The target was the ribonuclease P protein component from Planctomycetota: MKKNGHPKSARLCAGADFKAVLEHKLFARNGLMTLYAKPNADKKTRFGVSVSSKTASAVGRNRLKRLSREAFRLNRDAVRSNFDYLIIFSPLLSRSKSCDINKLSLKDVRGSFLELLERIYKRIEN

The starting design was a 64-residue minibinder: QNPDDRPNLEFLIGMADSYNDRFGGKEAARKMEALLKEAAADPSKADAIRDQILQVMKEDLAAQ

This is the structural model for those sequences.
């Protein structure tokens, strides 16, 4: 598998595919986000990120989406192929006493993503 | 099913908002808002309401 072959078509775009990932009920969550996963047969891996307008301003939402896509890209060796993945950030982050959403770093998002990914894969194996 | 990840109101809001921000029309948003109000009033309905939210998505996509 080519390192440079991880294309932009890795985005989860269609509403039907979005619903299918949610309906599959394979997920893990923490205080920051929920990560969903669903096998997609022989299709290439796709990745979606959702941040509610109730969570952050448009600029803040775009920043979280960018951090999430970067976390996915930087951890591609840990990410299994032929899955659809969806991150949904908690809609209550704007009201969190323990989380300043405007100060979330790539390290925070990446750590959360890896934690949840490990928990999902553990469920698949067991 | 993972019992540690049982739906609560936060979970349901995340599902509904995620769909509506990208795909949902006004009618889907209205229906999901009503379902979220039911879940807030009676948390024991959260599992059933999750399935109803998925049904609203199905109907909305079919209408497009």
């Amino acid at each position: 598998m080519k390192k440079n072959g991880h294309p932009k078509s890795a985005r989860l775009c269609a509403g039907a595919d979005f619903k299918a990932v949610l309906e599959h009920k394979l997920f893990a969550r923490n205080g920051l986000m929920t990560l969903y996963a669903k096998p997609n047969a022989d299709k290439k891996t796709r990745f979606g990120v959702s941040v509610s307008s109730k969570t952050a301003s448009a600029v803040g939402r775009n920043r979280l989406k960018r951090l999430s896509r970067e976390a996915f890209r930087l951890n591609r060796d840990a990410v299994r192929s032929n899955f659809d993945y969806l991150i949904i950030f908690s809609p209550l982050l704007s009201r969190s006493k323990s989380c300043d959403i405007n100060k979330l770093s790539l390290k925070d998002v990446r750590g959360s993503f890896l934690e949840l990914l490990e928990r999902i894969y553990k469920r698949i194996e067991n | 099913q993972n019992p540690d990840d049982r739906p609560n109101l936060e979970f349901l809001i995340g599902m509904a908002d995620s769909y509506n921000d990208r795909f949902g029309g006004k009618e889907a948003a209205r229906k999901m808002e009503a379902l979220l109000k039911e879940a807030a009033a009676d948390p024991s309905k959260a599992d059933a309401i999750r399935d109803q939210i998925l049904q609203v998505m199905k109907e909305d996509l079919a209408a497009q």

The site comprised a target helix bearing F18, K19, L22 and E23, strands presenting F27, Y36 and S50, the S52–K54 loop and a patch around P91. Binder helix 1 spanned much of this surface, while binder helix 3 lay against the target helix.

All structures and binding outcomes here were computed predictions, not measurements. Each design was made from the best one so far, called the template, and mutations always refer to the binder.

## Design 1: K58I

Scoring placed K58I far below the template in predicted binding. In helix 3, both lysine and isoleucine rested against target K19, so the contacts did not explain the drop.

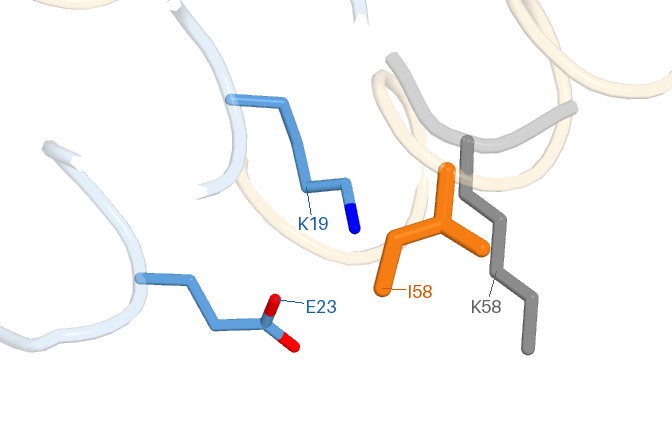
K58I beside target K19 and E23, with the old side chain gray, the new one orange and target residues blue. The close-ups each come from a single predicted structure, whose polar contacts are dashed; the text follows the consensus of the predictions, so the two can differ.

## Design 2: D17N and L54E

For D17N with L54E, the model expected binding to fall sharply. In helix 1, N17 lost aspartate's hydrogen bond to target S52 and salt bridge to target K54. In helix 3, E54 gave up packing against target L22 and E23, approached the latter's negative charge, and replaced binder D51 as the partner of target K25. Either mutation could have been responsible.

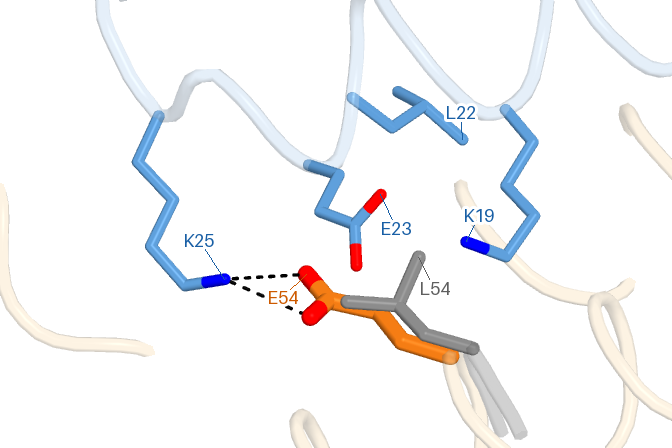
L54E with target K19, L22, E23 and K25.

## Design 3: R22F

R22F was predicted to bind more weakly than the template. In helix 1, arginine's hydrogen bond to the target L12 backbone gave way to ring packing against target F18 and G48–S50. The added packing apparently could not replace the polar contact.

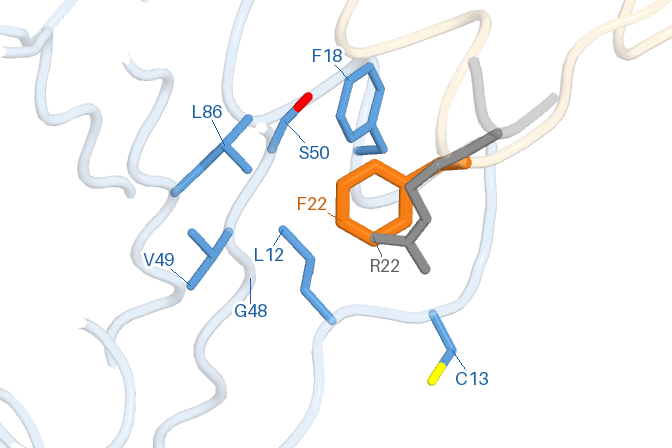
R22F with target L12, F18 and G48–S50.

## Design 4: L54F

Carrying L54F, the binder was predicted to bind like the template. Phenylalanine covered target L22 and E23 as leucine had, although binder S18 lost its hydrogen bond to target S50 and binder K58 its contact with target K19. The extra bulk offered no evident advantage, and leucine stayed.

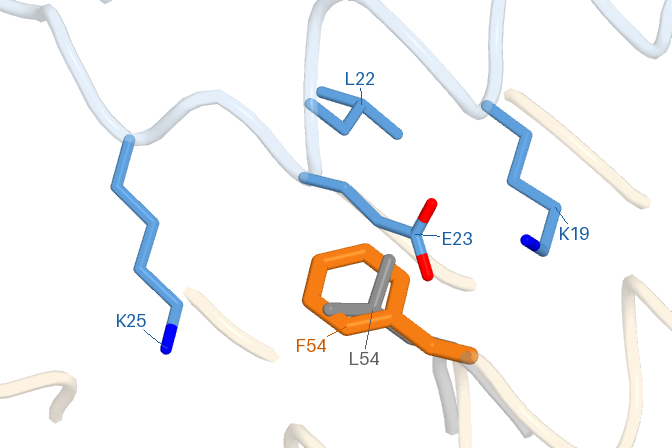
L54F with target K19, L22, E23 and K25.

## Design 5: S18I and K58V

Relative to the template, S18I with K58V was expected to bind far worse. The binder could not be placed reliably, leaving its contacts unknown. Serine in helix 1 had hydrogen-bonded to target S50 beside target F18 and I88. Isoleucine cannot make that bond and may have crowded the site, but K58V could also have contributed.

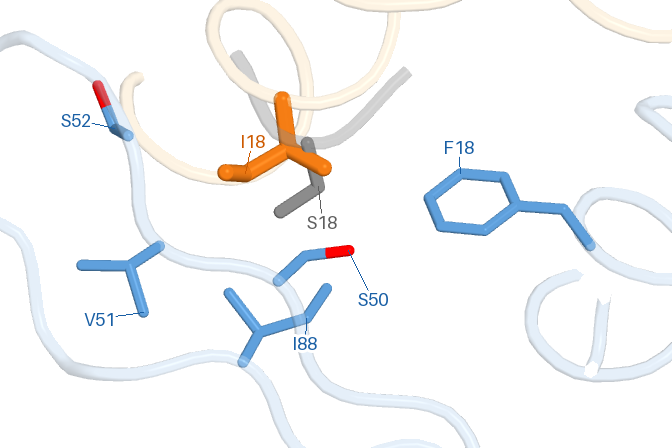
S18I with target F18, S50–S52 and I88.

## Design 6: D17R

The prediction placed D17R level with the template. Arginine still lay against target S52 and K54, but lost the hydrogen bond and replaced the salt bridge with neighboring positive charges. Binder D21 gained a hydrogen bond to target S53. The salt bridge therefore seemed dispensable, though D17 was retained.

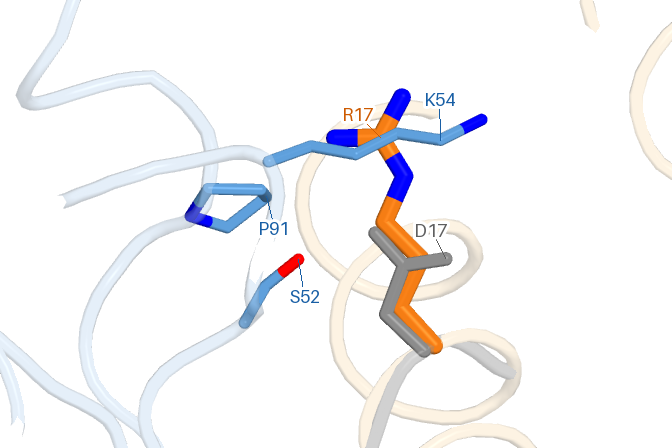
D17R with target S52, K54 and P91.

## Design 7: F23P

For F23P, binding was expected to fall steeply, and no dependable bound arrangement emerged. Phenylalanine had covered target C13, A14, G15 and F18. Proline lacks both the aromatic ring and a backbone amide hydrogen, so it may have removed packing and distorted helix 1.

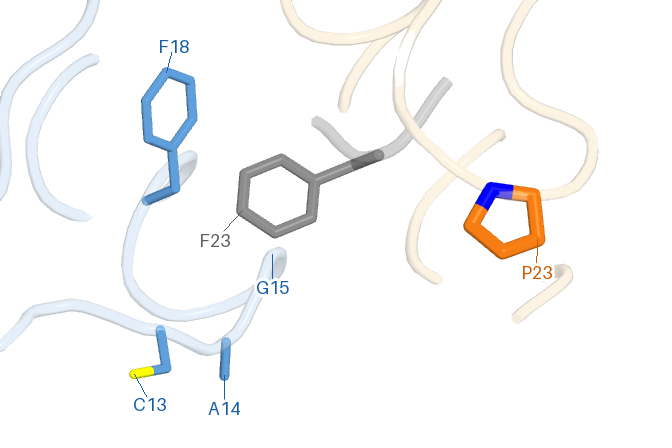
F23P, overlaid on the earlier design's pose, with target C13–G15 and F18.

## Design 8: N2E

N2E and the template were equivalent in predicted binding. This loop asparagine had only grazed target R123, and glutamate found no lasting partner, suggesting a peripheral position. The starting design remained the template.

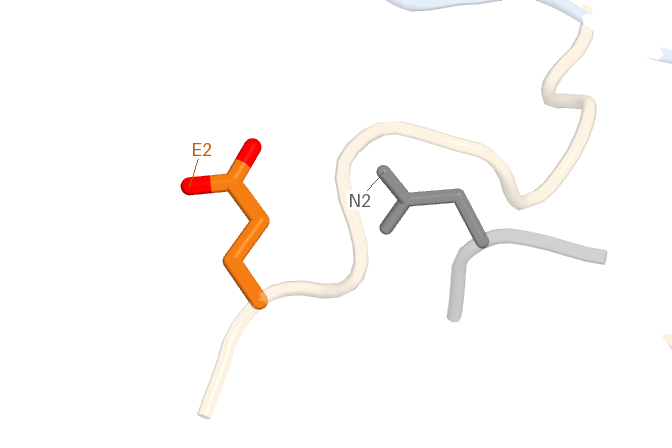
N2E, with the old binder overlaid on the new pose and no target residue near enough to draw.

## Design 9: S18N and R22N

Carrying S18N and R22N, the binder was predicted to bind better and became the template. N18 kept serine's hydrogen bond to target S50 and added bonds to the backbone of target V51 and S52. N22 bonded to target S50 instead of the L12 backbone. Nearby, binder D21 gained a bond to target S53, while binder D17 released target S52.

Asparagine's short amide can both donate and accept hydrogen bonds, which plausibly suited this polar stretch. Neither mutation could be credited alone.

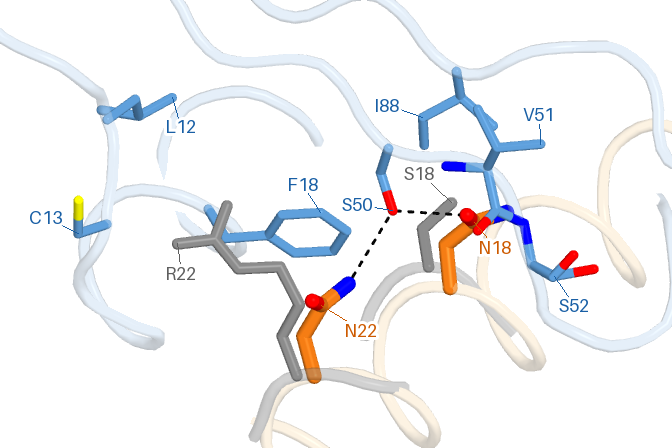
S18N and R22N with target L12, F18, S50–S52 and I88.

## Design 10: R6L

Relative to the template, R6L was expected to bind about the same and was not kept. Both residues hydrogen-bonded to target R29 through the binder's loop backbone, which probably explained why the side chain mattered little.

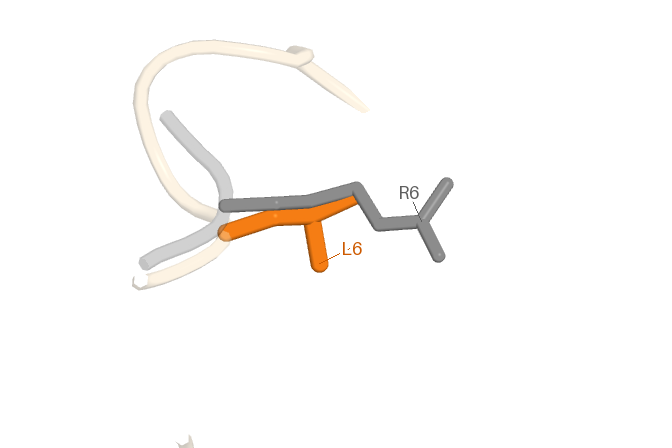
R6L, with no target residue near enough to draw.

## Design 11: N22Y

Scoring put N22Y far below the template in predicted binding. Tyrosine exchanged the hydrogen bond to target S50 for bonds to target K65 and the V51 backbone, while binder N18 lost contact with target I88. Together with R22F, this suggested that aromatic bulk fitted poorly here even when it found new partners.

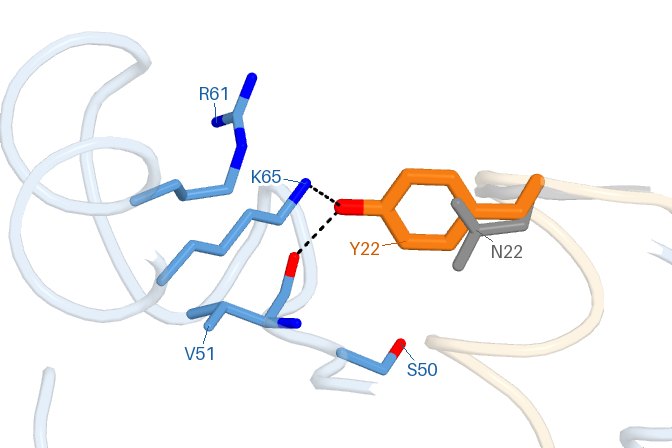
N22Y with target S50, V51, R61 and K65.

## Design 12: D17E and L54I

For D17E with L54I, the model expected binding to hold. E17 gained a hydrogen bond to target S52 but lost the salt bridge to target K54. I54 touched target K19, L22 and E23, where this template's leucine touched only E23. Both mutations preserved side-chain character, perhaps explaining the tolerance, and neither was adopted.

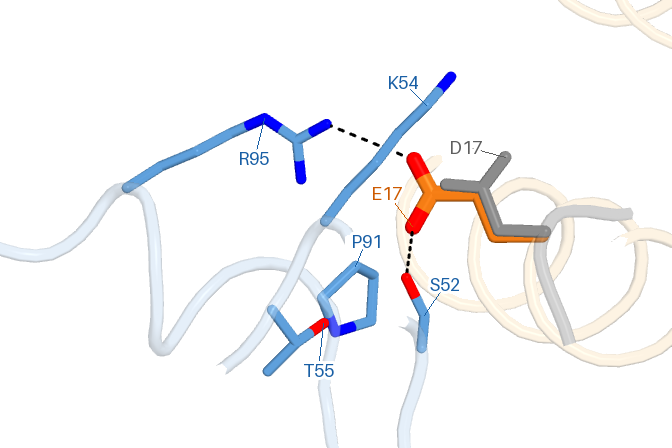
D17E with target S52, K54, T55, P91 and R95.

## Design 13: F11A and D21A

F11A with D21A was weaker than the template in modelled binding. In helix 1, A11 lost the ring's packing against target F27, R29 and Y36, only brushing target T34 and Y36. A21 lost both hydrogen bonds to target S53. The two losses could not be separated.

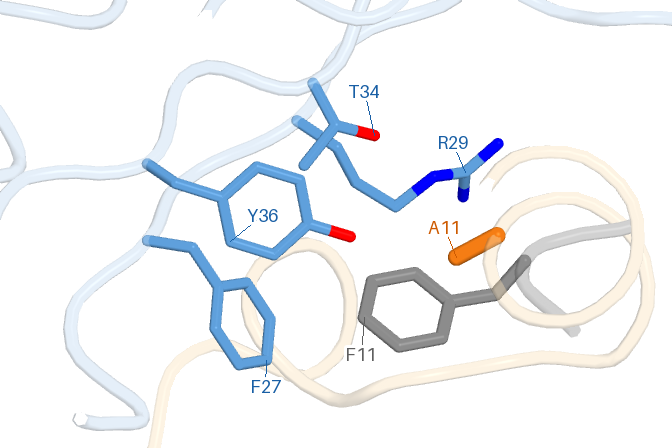
F11A with target F27, R29, T34 and Y36.

## Design 14: F11V

Carrying F11V, the binder was predicted to bind better, and the mutation was kept. Valine only skimmed target F27, R29, T34 and Y36, and binder N18 lost contact with target I88, so the contacts did not explain the gain. The ring was evidently unnecessary, hinting that design 13 had suffered from D21A or from alanine being too small.

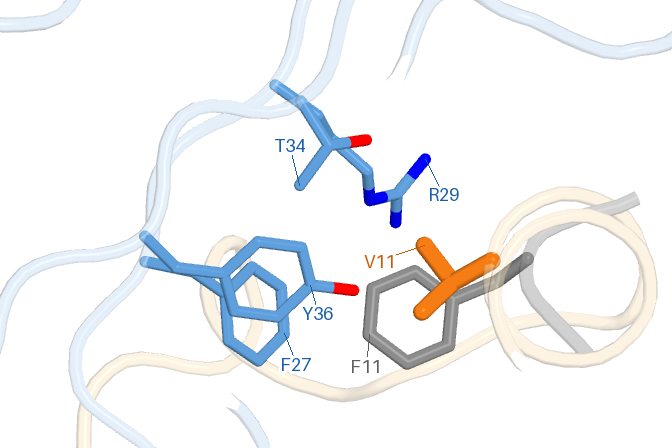
F11V with target F27, R29, T34 and Y36.

## Design 15: R50Y

The prediction placed R50Y above the template, and it was carried forward. In helix 3, arginine had held its positive charge near target K25. Tyrosine preserved the hydrogen bond to the target L22 backbone and settled against target L22, K25 and F27, while binder N18 gained contact with target F18. Reduced repulsion and broader packing may both have helped.

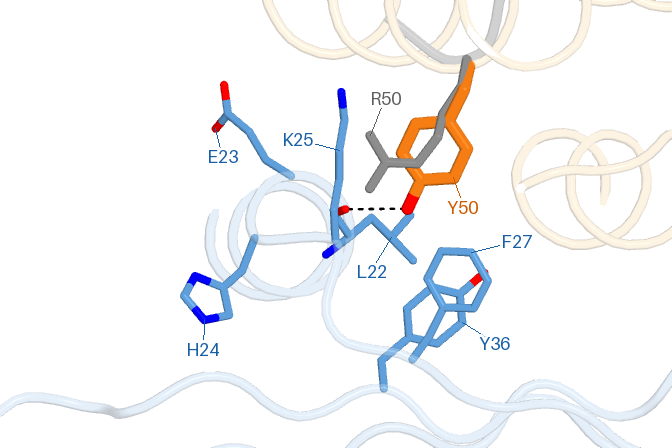
R50Y with target L22–K25, F27 and Y36.

## Design 16: D21E and L61I

For D21E with L61I, binding was expected to stay about level. E21 preserved both hydrogen bonds to target S53. In helix 3, I61 kept contact with target K19 and exchanged target G15 for A16. Both seemed to do their predecessors' jobs, and the template stood.

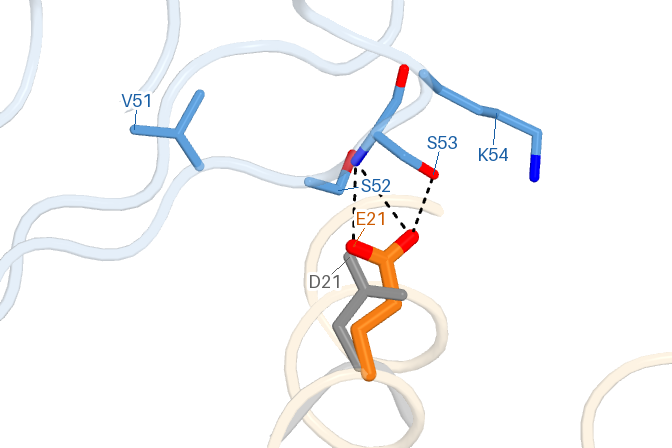
D21E with target V51–K54.

## Design 17: N18S

N18S was about equivalent to the template in predicted binding and was not adopted. Serine kept the hydrogen bond to target S50 but lost those to the V51 and S52 backbone, while binder D17 regained its bond to target S52. This hinted that R22N had mattered more in design 9, although the background had since changed.

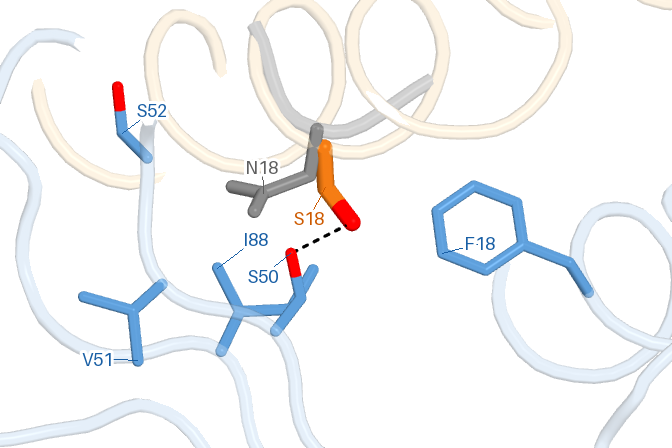
N18S with target F18, S50–S52 and I88.

## The resulting binder

The best overall was design 15, which combined F11V, S18N, R22N and R50Y and was predicted to bind far better than the start, with a confidently modelled interface: QNPDDRPNLEVLIGMADNYNDNFGGKEAARKMEALLKEAAADPSKADAIYDQILQVMKEDLAAQ

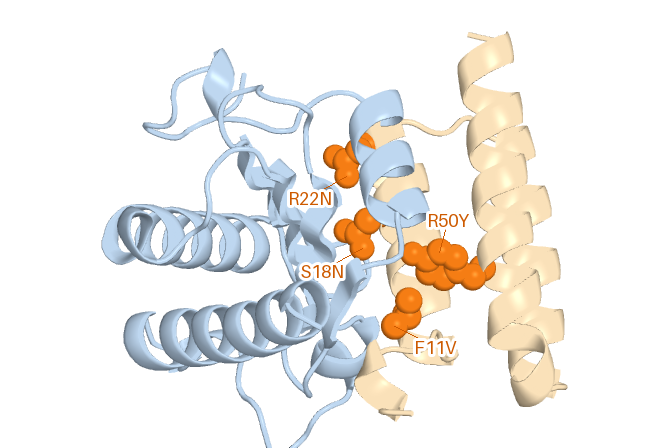
The final complex, with the target pale blue, the binder pale orange and side chains changed from the start as orange spheres.

Along binder helix 1, the predictions favored compact polar residues facing target S50–S53: asparagine or serine at 18, asparagine at 22, and aspartate or glutamate at 21. They preferred valine to phenylalanine at 11 and retained binder F23 against target F18. Binder E10 bonded to target S90 but was never varied.

Along helix 3, they favored tyrosine at 50 beside target K25 and F27, a hydrophobic residue at 54 near target L22, and lysine at 58. Binder positions 2, 6 and 17 tolerated changes of charge.

The predictions argued against aromatic residues at 22, proline at 23 and isoleucine at 58. The pairs D17N with L54E, S18I with K58V, and F11A with D21A were also disfavored, although their individual mutations were not tested alone.